Single-residue changes in a minibinder directed at a bacterial OsmC family protein

The binder covers a mostly helical surface of a bacterial OsmC family protein, where aromatic and aliphatic side chains lie among polar and charged ones. The starting design, 83 residues long, meets this surface with its second and third helices and the loop between them. All structures and outcomes described here are computed predictions, and none has been measured.

Target sequence: MEMLIDFPGGAQVDAHFGPFTIKTDQPPAGGGKGEAPTPFSLFLASMGTCAGIYVLGFCKQRGLPTDNIQIIQRVHSSPFTHMVDKVELIIQVPPTFPERYRESLIRSAQLCAVKKHLENPPEFEISTEALVSVN

Starting binder sequence: GYEEILSILEGPDDPEELFFGIFMYVMGEEPDVDPDLFDEIEALFDLAMSLLSSGASPEEAAAATQAAIDAMLERRRRRRARR

The predicted pose of the binder on its target:
Amino acid sequence: MEMLIDFPGGAQVDAHFGPFTIKTDQPPAGGGKGEAPTPFSLFLASMGTCAGIYVLGFCKQRGLPTDNIQIIQRVHSSPFTHMVDKVELIIQVPPTFPERYRESLIRSAQLCAVKKHLENPPEFEISTEALVSVN
Amino acid sequence: GYEEILSILEGPDDPEELFFGIFMYVMGEEPDVDPDLFDEIEALFDLAMSLLSSGASPEEAAAATQAAIDAMLERRRRRRARR
């Protein structure tokens, strides 16, 4: 899969792939207008939504409604490094949710590919090449 | 069955989409969700990916993967019947 990253103006940076466009911006303090999430916020959101598709899949296969299920994602930073050092996912379920499924719901959420890639991260390679599409 | 697994393996070349497909199929077929099931789902994915990367056709990989799923489901069914 290939994504095109381009610069529509200001502090905006867009990612294009397939039929989709993901917009990013910066807050005013970062030189932007705050009209879209920052790239790092999208990284954090990918963790919650990836766990979420497995929660949804588990519930669908067990005939459990998801109307009253949600995931709260909490991000904690080290006071020493100022880096994120814990991401907490809290799956909130209704009181009627079958107790026997709570552990399996958690285990399903842990199958998330984003979490797996954080535990065994890809290599980065960055280079330049000439853009030849214009005169 | 075989046709569902074949549909999963003929789909996108994205390994995560294949894994999620196998997860959904097995989770729909197996009533017991003990901790071993999650390891078994990963093993089924590893089998399918190993076959495809070794040059097996999607049909060959689907047949082998479905056979492995059937064996797992039968072992689990026999375990339940011993209660």

Each step makes one change to the parent, the best design up to that point. Step 1 is G28S in binder helix 2, where the glycine only grazes target Q61. The calculation favors the variant, which becomes the parent. The serine is just as marginal a contact, but binder F19 moves from target Y54 and L111 to A113 and K116, and binder P15 reaches target H117. Any benefit therefore seems indirect.

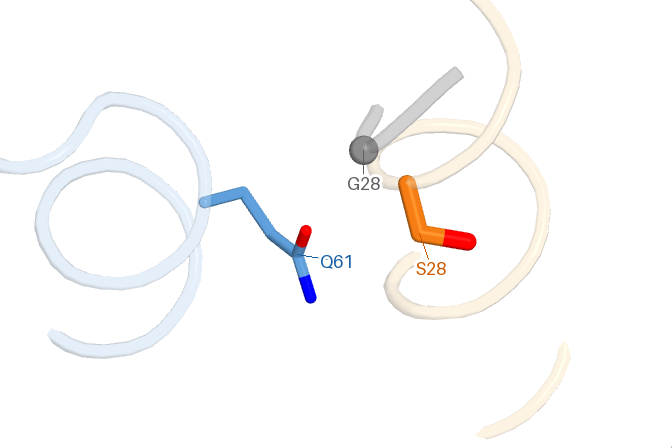
G28S beside target Q61, with the old side chain in gray, the new one in orange and the target in blue. Throughout, dashed lines are the polar contacts of just the one model drawn; the text counts only contacts that most of the models share.

Step 2, F20R, replaces a helix 2 phenylalanine that lies against target I53, Y54 and G57 and has a backbone hydrogen bond to Y54. It ranks worse than the parent. Arginine retains only the contact with I53, suggesting that a flexible, charged chain covers this nonpolar patch less well than a phenyl ring.

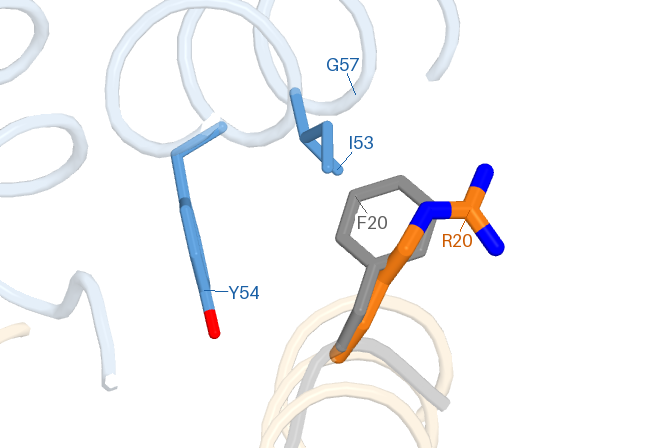
F20R with target I53, Y54 and G57.

In step 3, F23P changes a helix 2 residue nestled among target Y54, G57, F58, S108 and L111. The calculation strongly disfavors it. Proline touches only L111, and nearby contacts rearrange. Loss of the ring probably leaves this site unfilled, and proline, which lacks a backbone amide hydrogen, may also distort the helix.

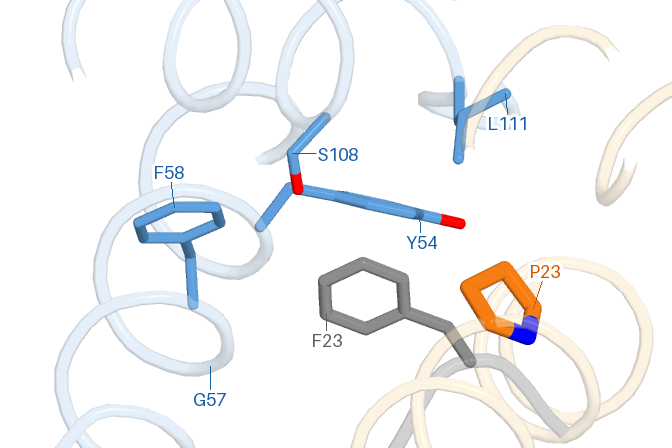
F23P with target Y54, G57, F58, S108 and L111.

Step 4 makes the change F45I in helix 3, where the phenylalanine rests on target L111. The variant outperforms the parent in silico and is carried forward. Isoleucine has no persistent contact with the target, but binder I41 and E42 now reach L111. Removing the bulky ring may let these neighbors settle closer.

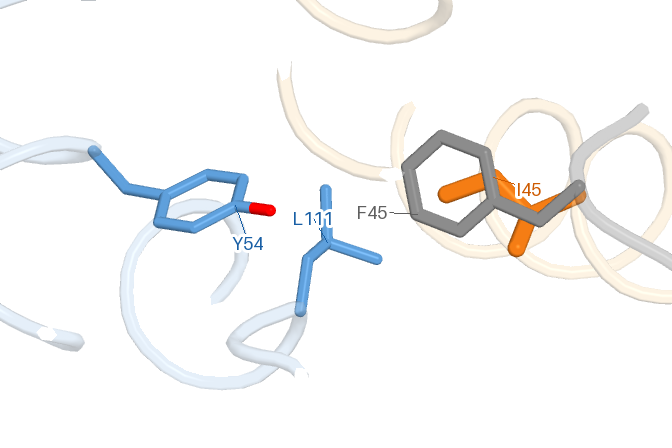
F45I with target Y54 and L111.

Step 5, F38N, alters a helix 3 residue that contacts target F58, S104, R107 and S108. It ranks far worse. The binder shifts on the target, and the asparagine instead touches target L111 and hydrogen-bonds to K116, while binder P15 and E16 lose contacts. The ring likely holds helix 3 in place in a way that a small polar amide cannot.

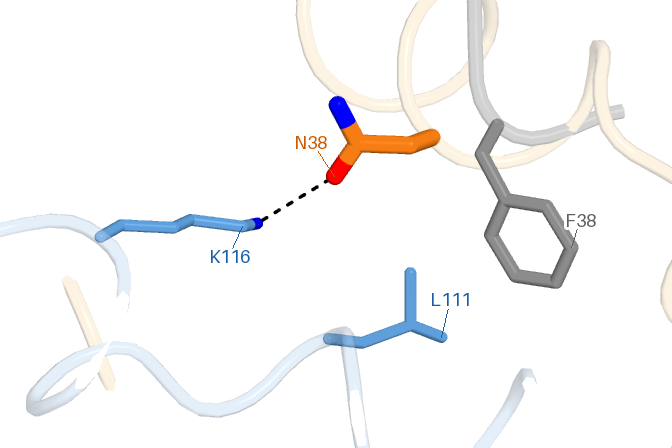
F38N with target L111 and K116, with the parent overlaid on the variant's pose.

The change in step 6 is P35L, at a helix 3 proline that lies against target E103 and R107. The ranking is about level, and the parent is retained. Leucine touches only E103. Binder V33 also loses its backbone hydrogen bond to target S104, and binder I41 and E42 leave target L111, apparently at little net cost.

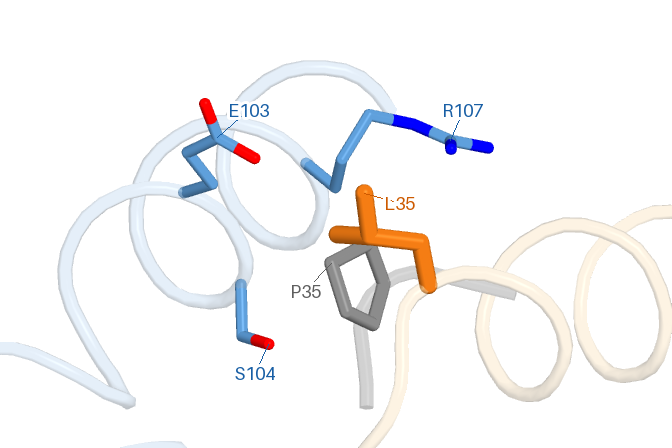
P35L with target E103, S104 and R107.

Step 7, F23L, returns to the ring that sits among target Y54, G57, F58, S108 and L111. This variant underperforms in silico by a wide margin. Leucine reaches only Y54, although binder F38 picks up target L111. Since leucine is both nonpolar and comfortable in a helix, the likely problem it shares with proline is the missing breadth of the aromatic ring.

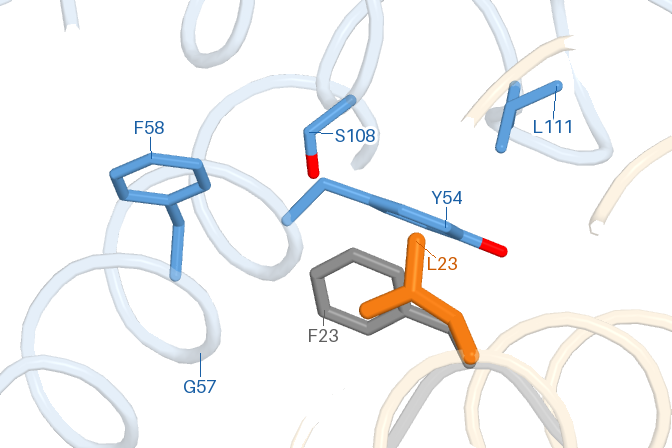
F23L with target Y54, G57, F58, S108 and L111.

In step 8, V33M changes a loop valine that touches target F58, R62 and Y101 and makes a backbone hydrogen bond to S104. The calculation is essentially indifferent, so valine stays. Methionine preserves all these contacts, while binder M27 loses its backbone hydrogen bond to target R62. The longer chain appears to fit without adding anything useful.

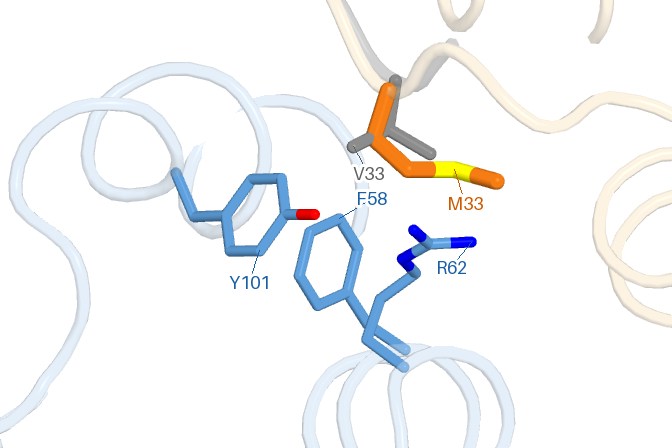
V33M with target F58, R62 and Y101.

Step 9 is P15Y in helix 2, where the proline leans on target H117. It is disfavored by the calculation. Tyrosine still meets H117, but neighboring binder E16 loses its packing and hydrogen bond with target Y54 and its hydrogen bond to the backbone of target A113. The larger residue may push E16 out of position.

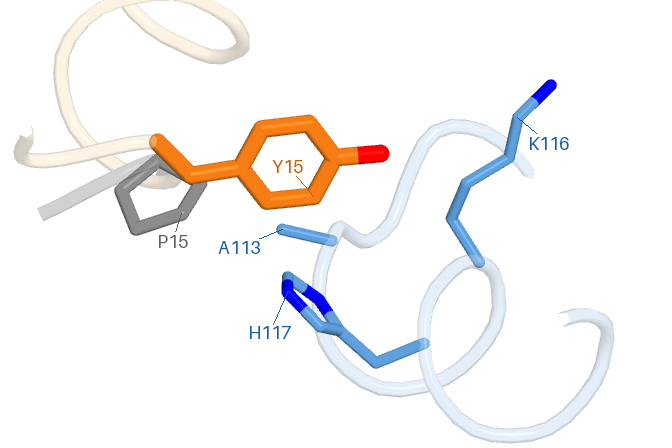
P15Y with target A113, K116 and H117.

Step 10, D34R, reverses the charge of a loop residue that only brushes target S104. The variant ranks about the same and is not kept. Arginine is equally peripheral, which suggests that charge here matters little to the interface.

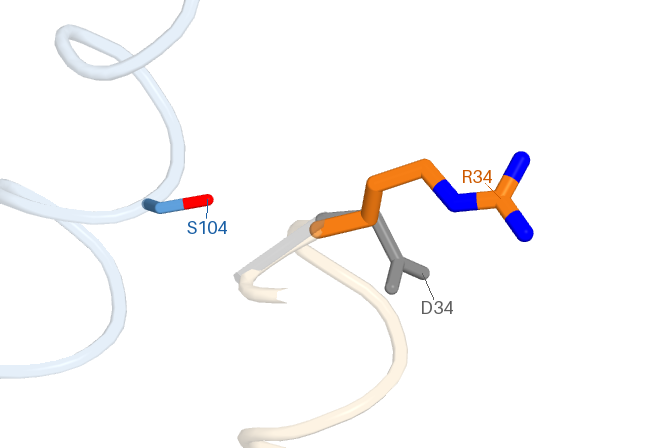
D34R with target S104.

Step 11 introduces F19I in helix 2, where the phenylalanine contacts target A113 and K116. Variant and parent perform alike in silico, and the parent stands. Isoleucine keeps both contacts and adds target Y54 and L111, while binder V33 loses target Y101. A branched nonpolar chain seems sufficient here, though its extra contacts bring no clear advantage.

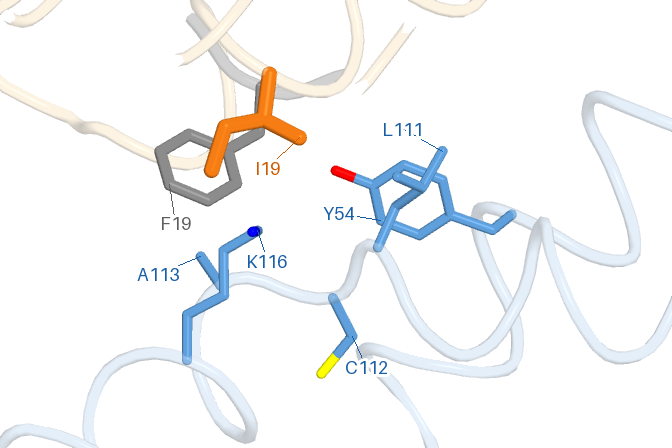
F19I with target Y54, L111, C112, A113 and K116.

In step 12, D34S revisits the loop aspartate at the fringe of target S104. The ranking hardly moves, and aspartate is retained. Serine also makes only glancing contact, consistent with a position that contributes little whether it is negative, positive or neutral.

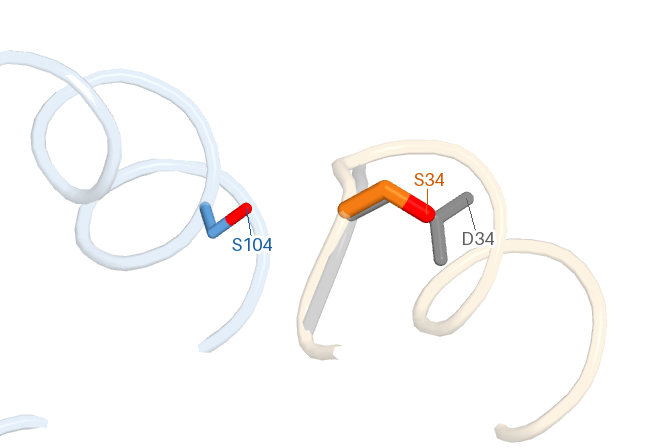
D34S with target S104.

Step 13, S28R, replaces the helix 2 serine that skims target Q61. It ranks far below the parent. Arginine engages Q61 no further, but binder F19 swings from target A113 and K116 back to Y54 and L111. Binder F23 loses target G57, and binder M24 gains a backbone hydrogen bond to Q61. The movement of F19 reverses that of step 1, so position 28 may influence how the helix sits.

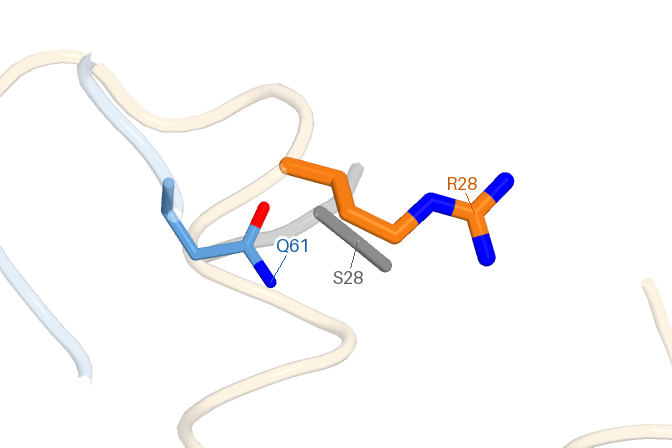
S28R with target Q61.

Step 14 makes the change M27E in helix 2, where methionine lies against target F58 and Q61 and has a backbone hydrogen bond to R62. The variant is heavily disfavored by the calculation. Glutamate keeps Q61 and forms a salt bridge with R62, but gives up F58 and the backbone bond, and binder F19 and F23 lose some of their contacts. The new charge pair probably cannot repay the lost nonpolar packing.

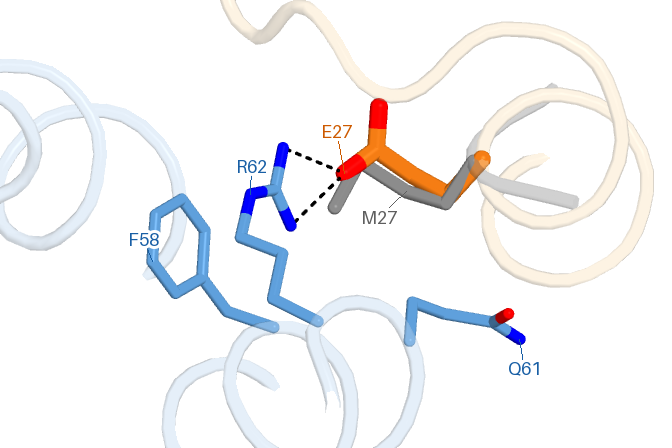
M27E with target F58, Q61 and R62.

In step 15, V33S changes the loop valine that contacts target F58, R62 and Y101 and bonds through the backbone to S104. It ranks better and becomes the parent, with G28S and F45I already in place. Serine keeps F58, Y101 and the S104 bond, and now hydrogen-bonds to R62. Target R62 also gains packing from binder M27 and a backbone hydrogen bond from binder D32. A small hydroxyl side chain plausibly helps the loop gather around this arginine, offering a polar partner that valine and methionine lack.

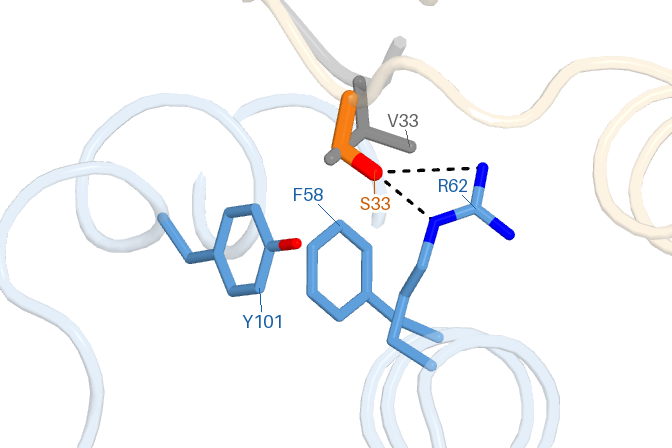
V33S with target F58, R62 and Y101.

Step 16, D13I, alters a loop aspartate that hydrogen-bonds to the backbone of target M1. The variant falls far behind the parent in silico. It cannot be placed reliably on the target, so its contacts are uncertain. An isoleucine side chain cannot form that hydrogen bond, and it may also change the shape of the loop leading into helix 2.

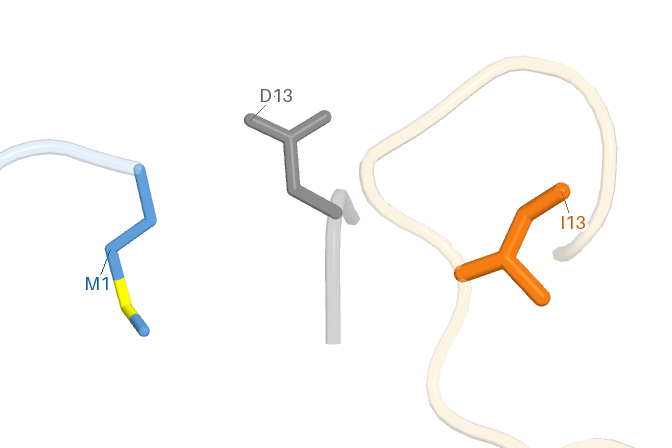
D13I with target M1, with the variant overlaid on the parent's pose.

Step 17 is F20W, at the helix 2 ring that covers target I53, Y54 and G57. The calculation disfavors it by a large margin. Tryptophan keeps the same partners and the backbone hydrogen bond to Y54, so the contacts do not explain the result. Taken with F20R, it suggests a site sensitive to size and shape as well as polarity.

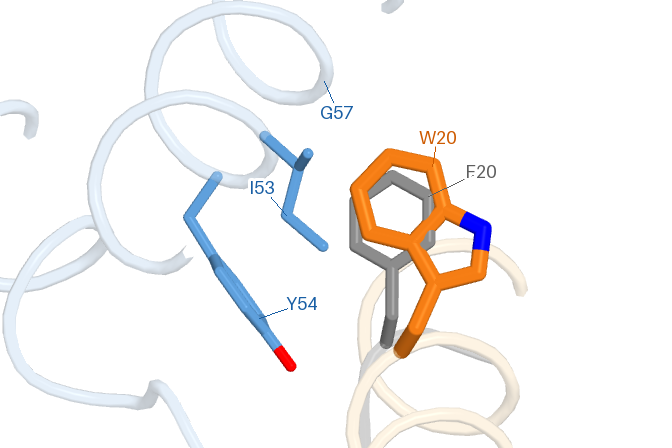
F20W with target I53, Y54 and G57.

Step 18, L37I, changes a helix 3 leucine in faint contact with target R62. It underperforms the parent in silico. Isoleucine makes no lasting target contact, and binder M27, P35 and E42 lose their packing against target R62, R107 and L111, respectively. Branching next to the backbone may alter the seating of helix 3.

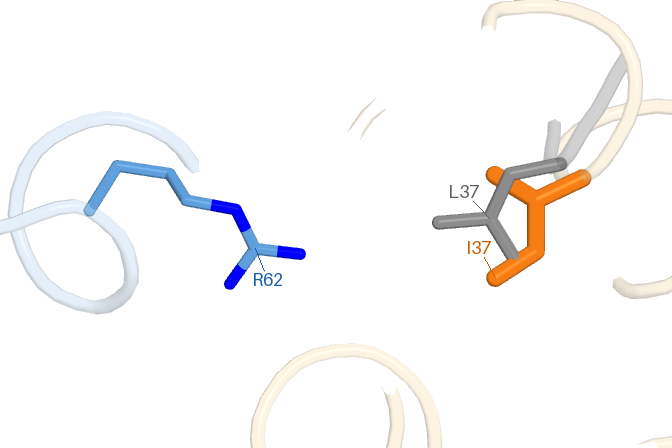
L37I with target R62.

The best design overall is the one from step 15, carrying G28S, F45I and V33S. It ranks far better than the starting design, and its interface is predicted with confidence.

Final binder sequence: GYEEILSILEGPDDPEELFFGIFMYVMSEEPDSDPDLFDEIEALIDLAMSLLSSGASPEEAAAATQAAIDAMLERRRRRRARR

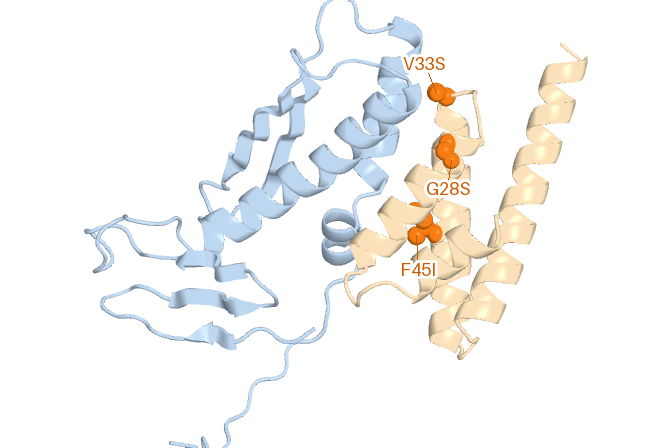
The final complex, with the target in pale blue, the binder in pale orange and the side chains that differ from the start as orange spheres.

Against this target, the predictions favor a nonpolar core made of binder F20, F23, M27 and F38, which together cover target I53, Y54, G57, F58, S108 and L111. Around it they favor polar partners: serine at binder position 33 and the nearby loop backbone for target R62, and aspartate at 13 for the backbone of target M1. In the final model, binder E16 also hydrogen-bonds to target Y54 and A113, binder D39 pairs with target R107, and binder E42 and D46 pair with target K116, although these four acids are not varied. At the edge of the binder's interface, the calculation prefers proline at 15, serine at 28, leucine at 37 and isoleucine at 45, and tolerates the substitutions tried at 19, 34 and 35. The predictions argue against shrinking the rings at 23 and 38, enlarging the one at 20, putting charge at 20 or 27, and adding large side chains at 15 or 28.